Side-chain changes in a minibinder against a bacterial BolA family transcriptional regulator

Target sequence: MTRDELFEILNNGFSESVIEIQDLAGDNDHYAVKIISNEFKGLNKIKQHKLVYDVLGKKMGYTLHALSIKTEVPKE

Starting binder, 80 residues: SRRAELEAKKKELLNNIKLAKKEAKKAIKTGIPKAMILTMMQDIFDDYAEMKKLIDPKELKEVKKEYKKLKKLFKKLKNQ

This is the structural model for those sequences.
Amino acid sequence: MTRDELFEILNNGFSESVIEIQDLAGDNDHYAVKIISNEFKGLNKIKQHKLVYDVLGKKMGYTLHALSIKTEVPKE
Amino acid sequence: SRRAELEAKKKELLNNIKLAKKEAKKAIKTGIPKAMILTMMQDIFDDYAEMKKLIDPKELKEVKKEYKKLKKLFKKLKNQ
Repeated sequence: MTRDELFEILNNGFSESVIEIQDLAGDNDHYAVKIISNEFKGLNKIKQHKLVYDVLGKKMGYTLHALSIKTEVPKE
Repeated sequence: SRRAELEAKKKELLNNIKLAKKEAKKAIKTGIPKAMILTMMQDIFDDYAEMKKLIDPKELKEVKKEYKKLKKLFKKLKNQ
């Protein structure tokens, strides 16, 4: 899955959110993702990650080192 | 205030660590699912690293205690 494909999936699920994606090795395989979203307000970290997993759906076949995810609530 | 924001973030981090420990123990017992929990734990490790830059170590004693327990569970889950 390419960086642009990953961005499209996340952007569709987290509209009006800040989504940053880095291809860690330039290999279209290992990504670091940061999502800053109002949808995370009031949710603990596990529920925030659950929302990300739900948005990614079946595409979460990556190993642990293939996808790094950081969730944040926007600063007011 | 900036101070109140840091205290709230510290409390949130401690709560996230405690919750992640519960989920890690459950995942270790069942062996599934791993990927989400390991990814979430790494996010928490990064949060802890950032908090260390912002807060006096004396104020992080309880957080550090729970963080060490979480690191042990992370290694255990990863080695399954």

The site comprises helical target residues K45, I46, H49, K50, Y53, D54 and L64, strand residues I69, K70 and T71, and loop residue N44. The starting binder meets it mainly through helix 2, with helix 1 alongside target N44, K45 and I46. All structures and outcomes below are computational predictions, and real binding may differ. Each change is made to the best design so far, initially the starting binder, and judged against it.

Trial 1. Predicted affinity for M40Q+I44D is severely compromised. Binder M40 lies against target K45, I46 and H49, and binder I44 against K45, whereas the variant cannot be placed reliably on the target. Making both neighbouring helix 2 positions polar probably spoils a nonpolar patch, although their separate effects are unknown. Neither change is kept.

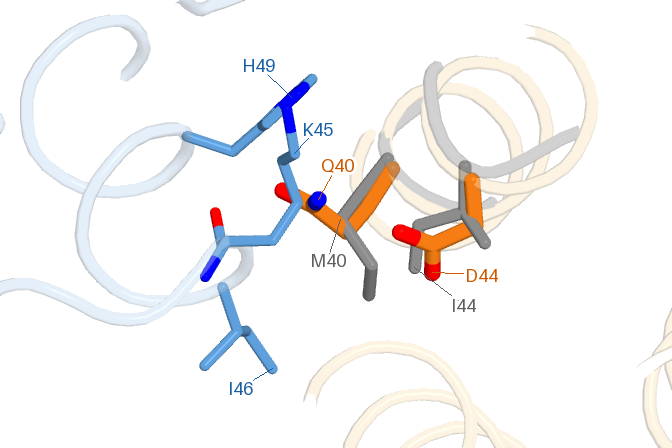
M40Q+I44D overlaid on the earlier pose near target K45, I46 and H49, with old side chains gray, new ones orange and target residues blue. Here and below, any dashes link polar atoms that lie close in one sampled model; only those that persist from model to model count as bonds in the text.

Trial 2. With N16D included, the binder is expected to outbind the starting design. In helix 1, N16 touches target K45 and hydrogen-bonds to its backbone; D16 keeps only the contact. Binder M36 also loses target H49, and binder L38 loses L64, so the contacts do not explain the gain. A negative charge near the lysine may help, though no salt bridge appears. N16D is carried forward.

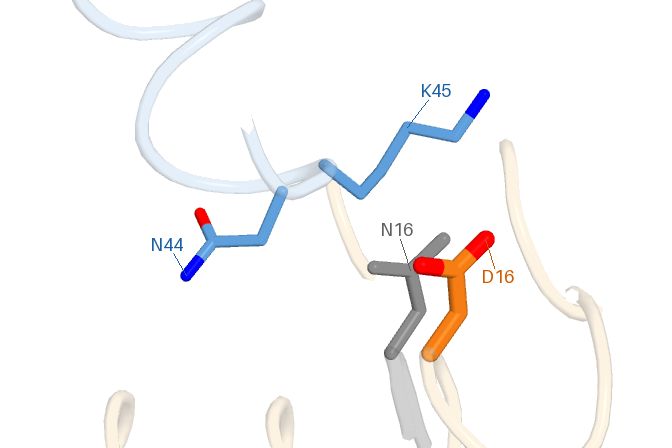
N16D beside target N44 and K45.

Trial 3. With T39S in place, the target is predicted to be engaged less well than by the best design so far. In helix 2, T39 rests against target I69, while S39 instead hydrogen-bonds to H49 and touches Y53. In this background, the new interactions apparently do not repay the loss of threonine's methyl group and the strand contact. T39 stays.

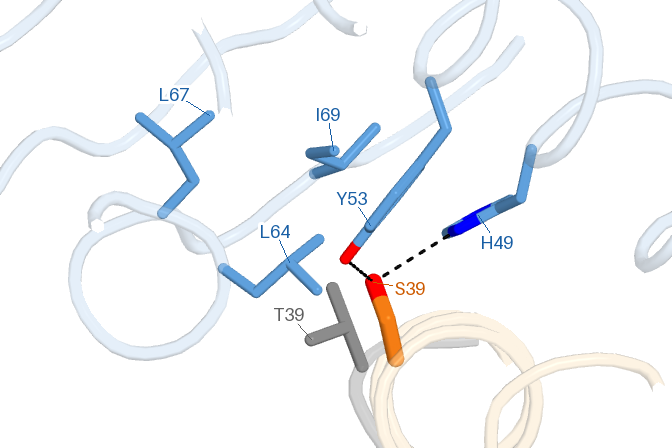
T39S with target H49, Y53, L64, L67 and I69.

Trial 4. The D43Q+D46Y variant shows greatly reduced binding in the model, with no dependable docked arrangement. Binder D43 forms salt bridges with target K45 and K70 and hydrogen bonds with H49 and the T71 backbone, whereas binder D46 only grazes K70. Neutralizing D43 is the likelier cause, but the pair also removes a second acid and adds a bulky ring. Both changes are dropped.

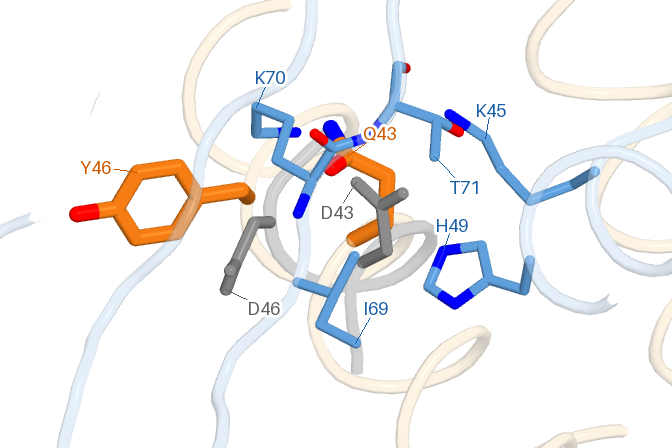
D43Q+D46Y overlaid on the earlier pose near target K45, H49, I69, K70 and T71.

Trial 5. Predicted affinity for M36K+D43E is sharply reduced, and the binder's placement is again uncertain. Binder M36 sits against target K50, Y53 and L64, so lysine would bring a positive charge to a largely nonpolar contact beside another lysine. Glutamate preserves the charge at binder position 43 but lengthens the side chain. Either could be responsible, and neither is retained.

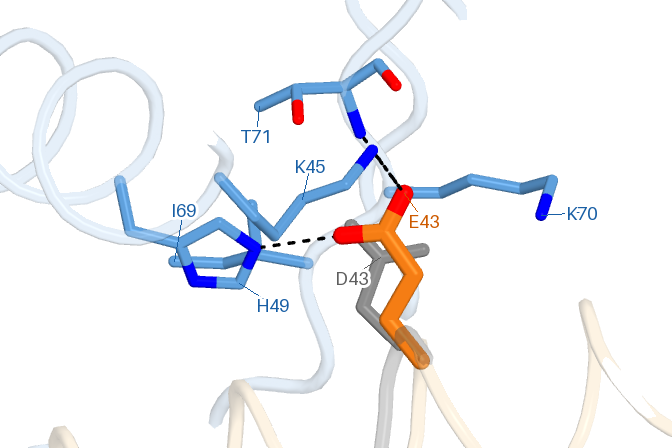
D43E with target K45, H49, I69, K70 and T71.

Trial 6. As long as E23G+M40V is included, the binder is expected to track the best design so far closely. G23 gives up the helix 1 contact with target I46, while V40 reaches K45, I46 and H49 just as methionine does. Binder D46 gains a salt bridge to target K70 as D47 loses one. A smaller nonpolar residue seems sufficient at position 40, but the pair is not adopted.

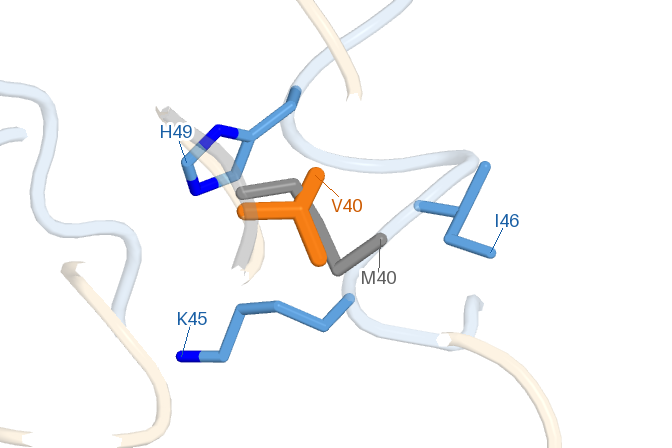
M40V with target K45, I46 and H49.

Trial 7. With E23M+T39R in place, modelled engagement of the target is far worse, and no credible complex emerges. Beforehand, binder E23 touches target I46 and binder T39 touches I69. A long, positive arginine may fit poorly at a site bordered by lysines, although the methionine could also contribute. The pair is discarded.

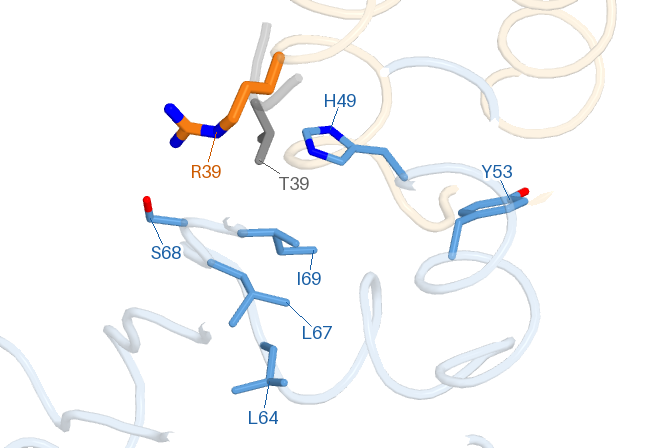
T39R with target H49, Y53, L64, L67, S68 and I69.

Trial 8. The T39N+M40A variant shows improved predicted binding. N39 keeps threonine's contact with target I69 and adds hydrogen bonds to the backbone of L67 and I69, a role that suits an amide. A40 still meets I46 and H49 but leaves K45. Binder A20 and I32 now reach target I46 and K50, respectively, and D16 bonds to the K45 backbone, while D43 and D47 lose their salt bridges to K70. Less bulk may let the helix settle better, though neither change can be credited alone. Both are carried forward.

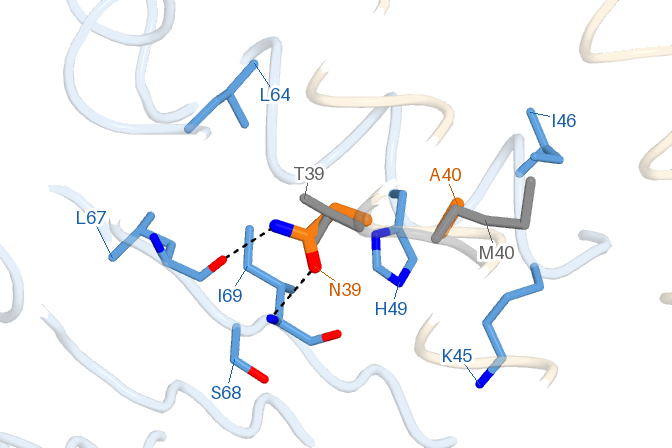
T39N+M40A with target K45, I46, H49, L64, L67, S68 and I69.

Trial 9. Predicted affinity for D16E is essentially unaltered. Like aspartate, E16 touches target K45 and hydrogen-bonds to its backbone. Nearby, binder E23 gains target N44 while A20 loses I46. This position seems to have room for either acid, and D16 remains.

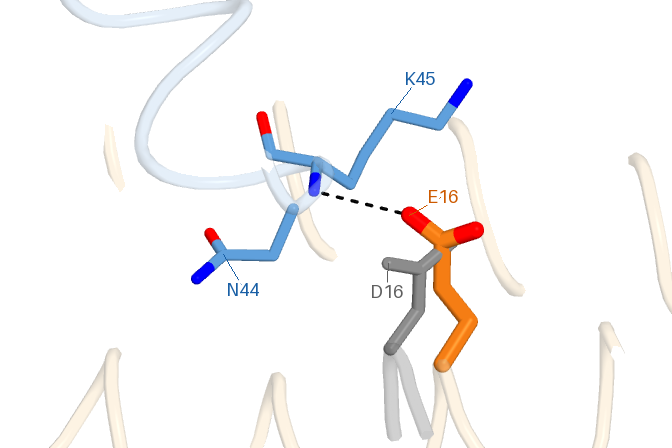
D16E beside target N44 and K45.

Trial 10. With N39L+D46W included, the binder should roughly match the best design so far in predicted affinity. L39 trades the backbone hydrogen bonds for a nonpolar contact with target L64. W46 lies against target K70 without the salt bridge that D46 makes, but binder D43 and D47 resume theirs. These exchanges may cancel, suggesting that neither original side chain is indispensable. The changes are not kept.

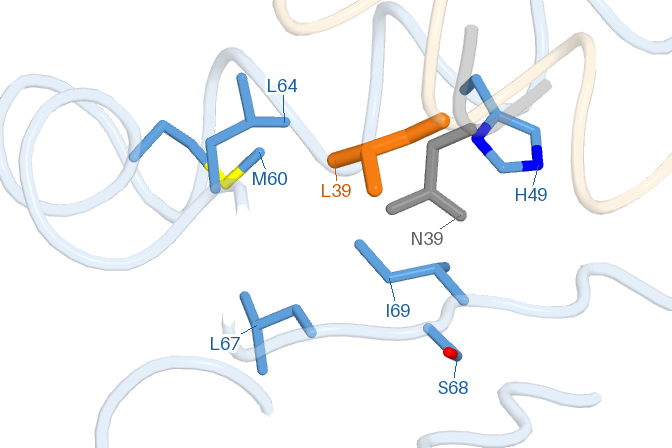
N39L with target H49, M60, L64, L67, S68 and I69.

Trial 11. With A20E in place, the target is predicted to be engaged much more weakly. Position 20, in helix 1, touches target I46 both before and after. However, binder D16 loses its bond to the K45 backbone and I32 loses K50, while E23 moves from I46 to N44. A carboxylate against isoleucine, between the binder's acidic D16 and E23, is plausibly unfavourable. A20 is retained.

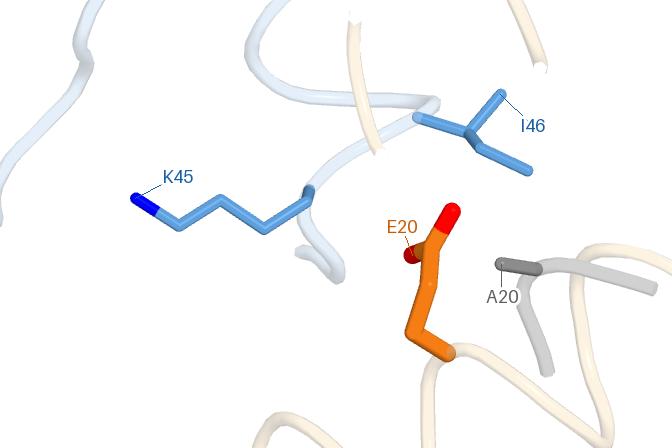
A20E beside target K45 and I46.

Trial 12. The D43E+I44V variant shows much weaker computed binding. E43 keeps the salt bridge to target K45 and the hydrogen bonds to H49 and the T71 backbone, but no longer nestles against H49. V44 still touches K45. Binder D16 loses its backbone bond to K45, A20 its contact with I46, and D46 its salt bridge to K70. The longer acid may displace the binder, consistent with trial 5, although D43E is never tested alone. Neither change is adopted.

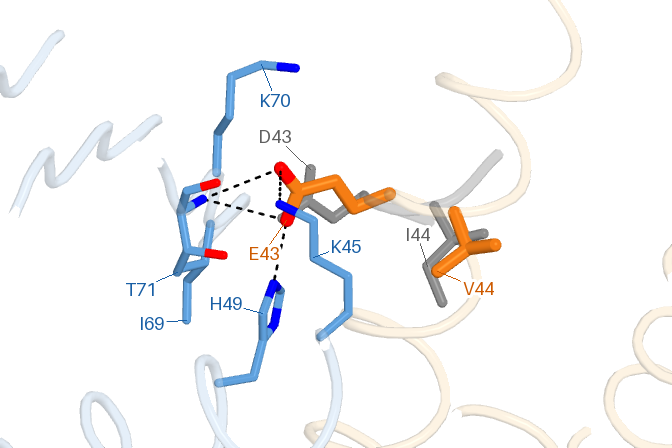
D43E+I44V with target K45, H49, I69, K70 and T71.

Trial 13. Predicted affinity for A35H+N39S is improved. Binder A35 touches target L64, and the larger H35 spans both L64 and the ring of Y53. S39 exchanges asparagine's backbone bonds for a hydrogen bond to H49 and contact with Y53. Binder I32 and I37 now meet target I46, as A20 and E23 withdraw from it and D16 loses its bond to K45. Serine makes the same contacts as in trial 3, where it is unfavourable, so either H35 supplies the gain or serine benefits from its new neighbours, including A40. Both changes are carried forward.

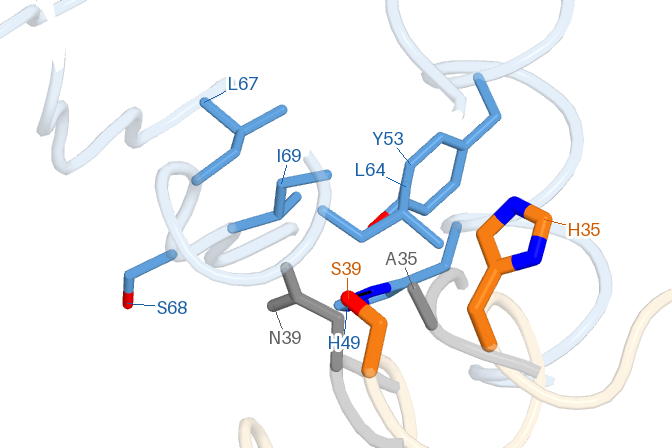
A35H+N39S with target H49, Y53, L64, L67, S68 and I69.

Trial 14. With H35Y+A40Y included, the binder is expected to fall far below the best design so far. Y35 retains target Y53 and L64. Y40 retains K45, I46 and H49 but lacks the hydrogen bond that the A40 backbone makes to H49. Binder I32 loses I46 and K50, and new salt bridges from binder E12 and D16 to K45 do not compensate. A ring at position 40 may wedge the surfaces apart, though Y35 could share the responsibility. Both are dropped.

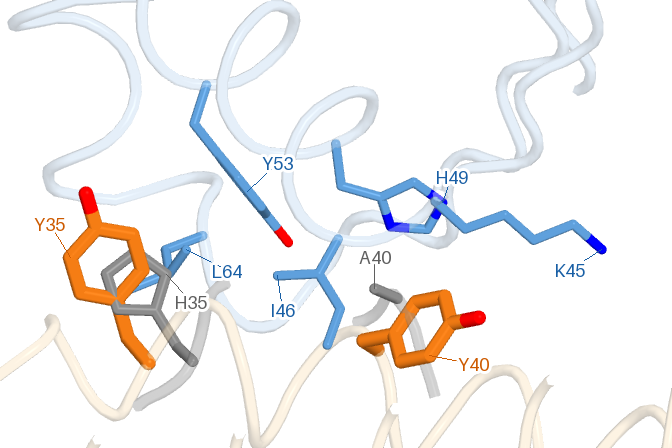
H35Y+A40Y with target K45, I46, H49, Y53 and L64.

Trial 15. With L54K in place, the target is engaged about equally well in the model. Neither residue at this helix 2 position makes lasting contact with the target, which probably explains the indifference. Binder H35 loses target L64 and binder K9 approaches the like-charged target K75, without evident cost. L54 stays.

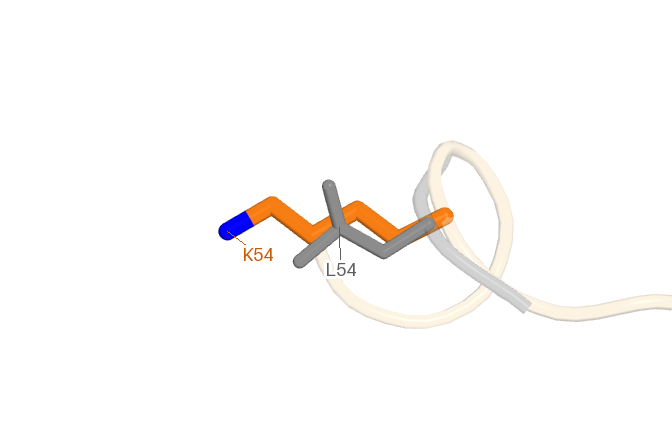
L54K, with no target residue close enough to be drawn.

Trial 16. The A20Q variant shows essentially unchanged predicted binding. Binder A20 now only brushes target I46, and Q20 makes fuller contact, while binder I32, H35 and I44 lose target K50, L64 and K45, respectively. Glutamine resembles glutamate in size, so the penalty in trial 11 probably reflects charge, although the backgrounds differ. The change is not adopted.

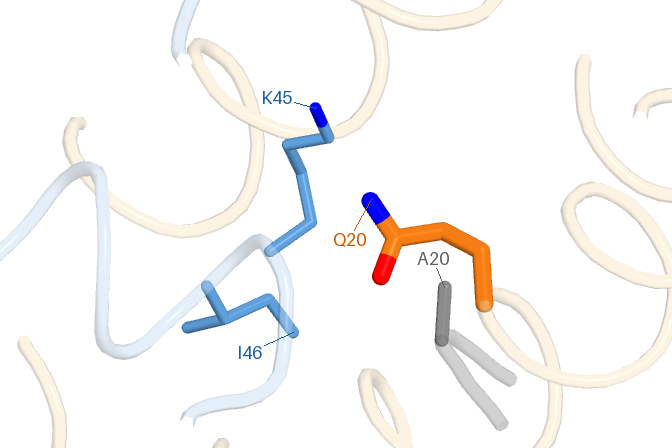
A20Q beside target K45 and I46.

Trial 17. Predicted affinity for A20I+E23D is about the same. I20 extends alanine's marginal contact to cover target K45 and I46, while the shorter D23 still touches N44 but loses glutamate's hydrogen bond to it. Binder H35 and I44 again lose L64 and K45. Gains and losses may offset each other, and the pair is not kept.

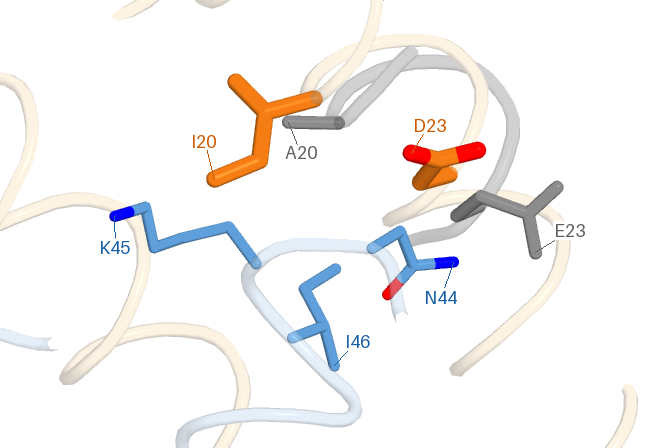
A20I+E23D with target N44, K45 and I46.

The best design overall comes from trial 13 and carries N16D+A35H+T39S+M40A. It has a confidently modelled interface and is predicted to bind far better than the starting binder.

Final sequence: SRRAELEAKKKELLNDIKLAKKEAKKAIKTGIPKHMILSAMQDIFDDYAEMKKLIDPKELKEVKKEYKKLKKLFKKLKNQ

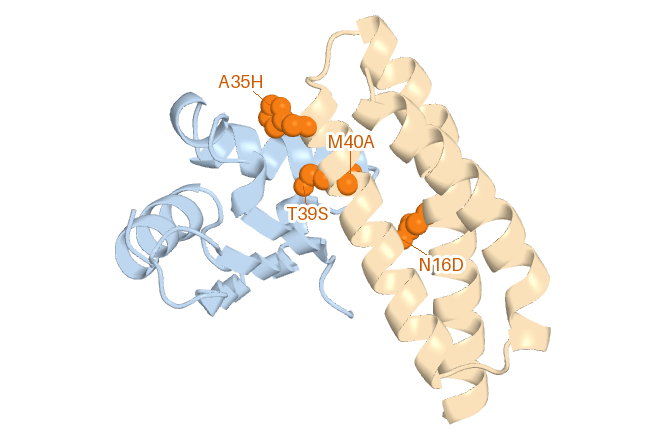
The whole final complex, with the target pale blue, the binder pale orange and side chains that differ from the start as orange spheres.

The predictions favour an interface carried by helix 2, with aspartate at binder position 43 bridging target K45 and K70 and hydrogen-bonding to H49 and T71. Every variant replacing it fares far worse, although each includes a second change. Binder D47 adds a salt bridge to K70. Position 40, facing target K45, I46 and H49, suits a compact nonpolar residue such as alanine. Binder I32, M36, I37 and I44 supply nonpolar contacts along target K45, I46, K50 and Y53, and histidine at 35 covers Y53 and L64. Position 39 depends on context, with asparagine or serine offering hydrogen bonds and leucine tolerated in one pairing.

In helix 1, the predictions favour an acid at 16, although D16 makes no steady target contact in the final model, and an uncharged residue at 20. Binder L19 and E23 meet target N44. The clearest change to avoid is glutamate at 20. Evidence from paired changes also argues against lengthening or neutralizing D43, positive charges at 36 or 39, tyrosine at 40, and making 40 and 44 polar together.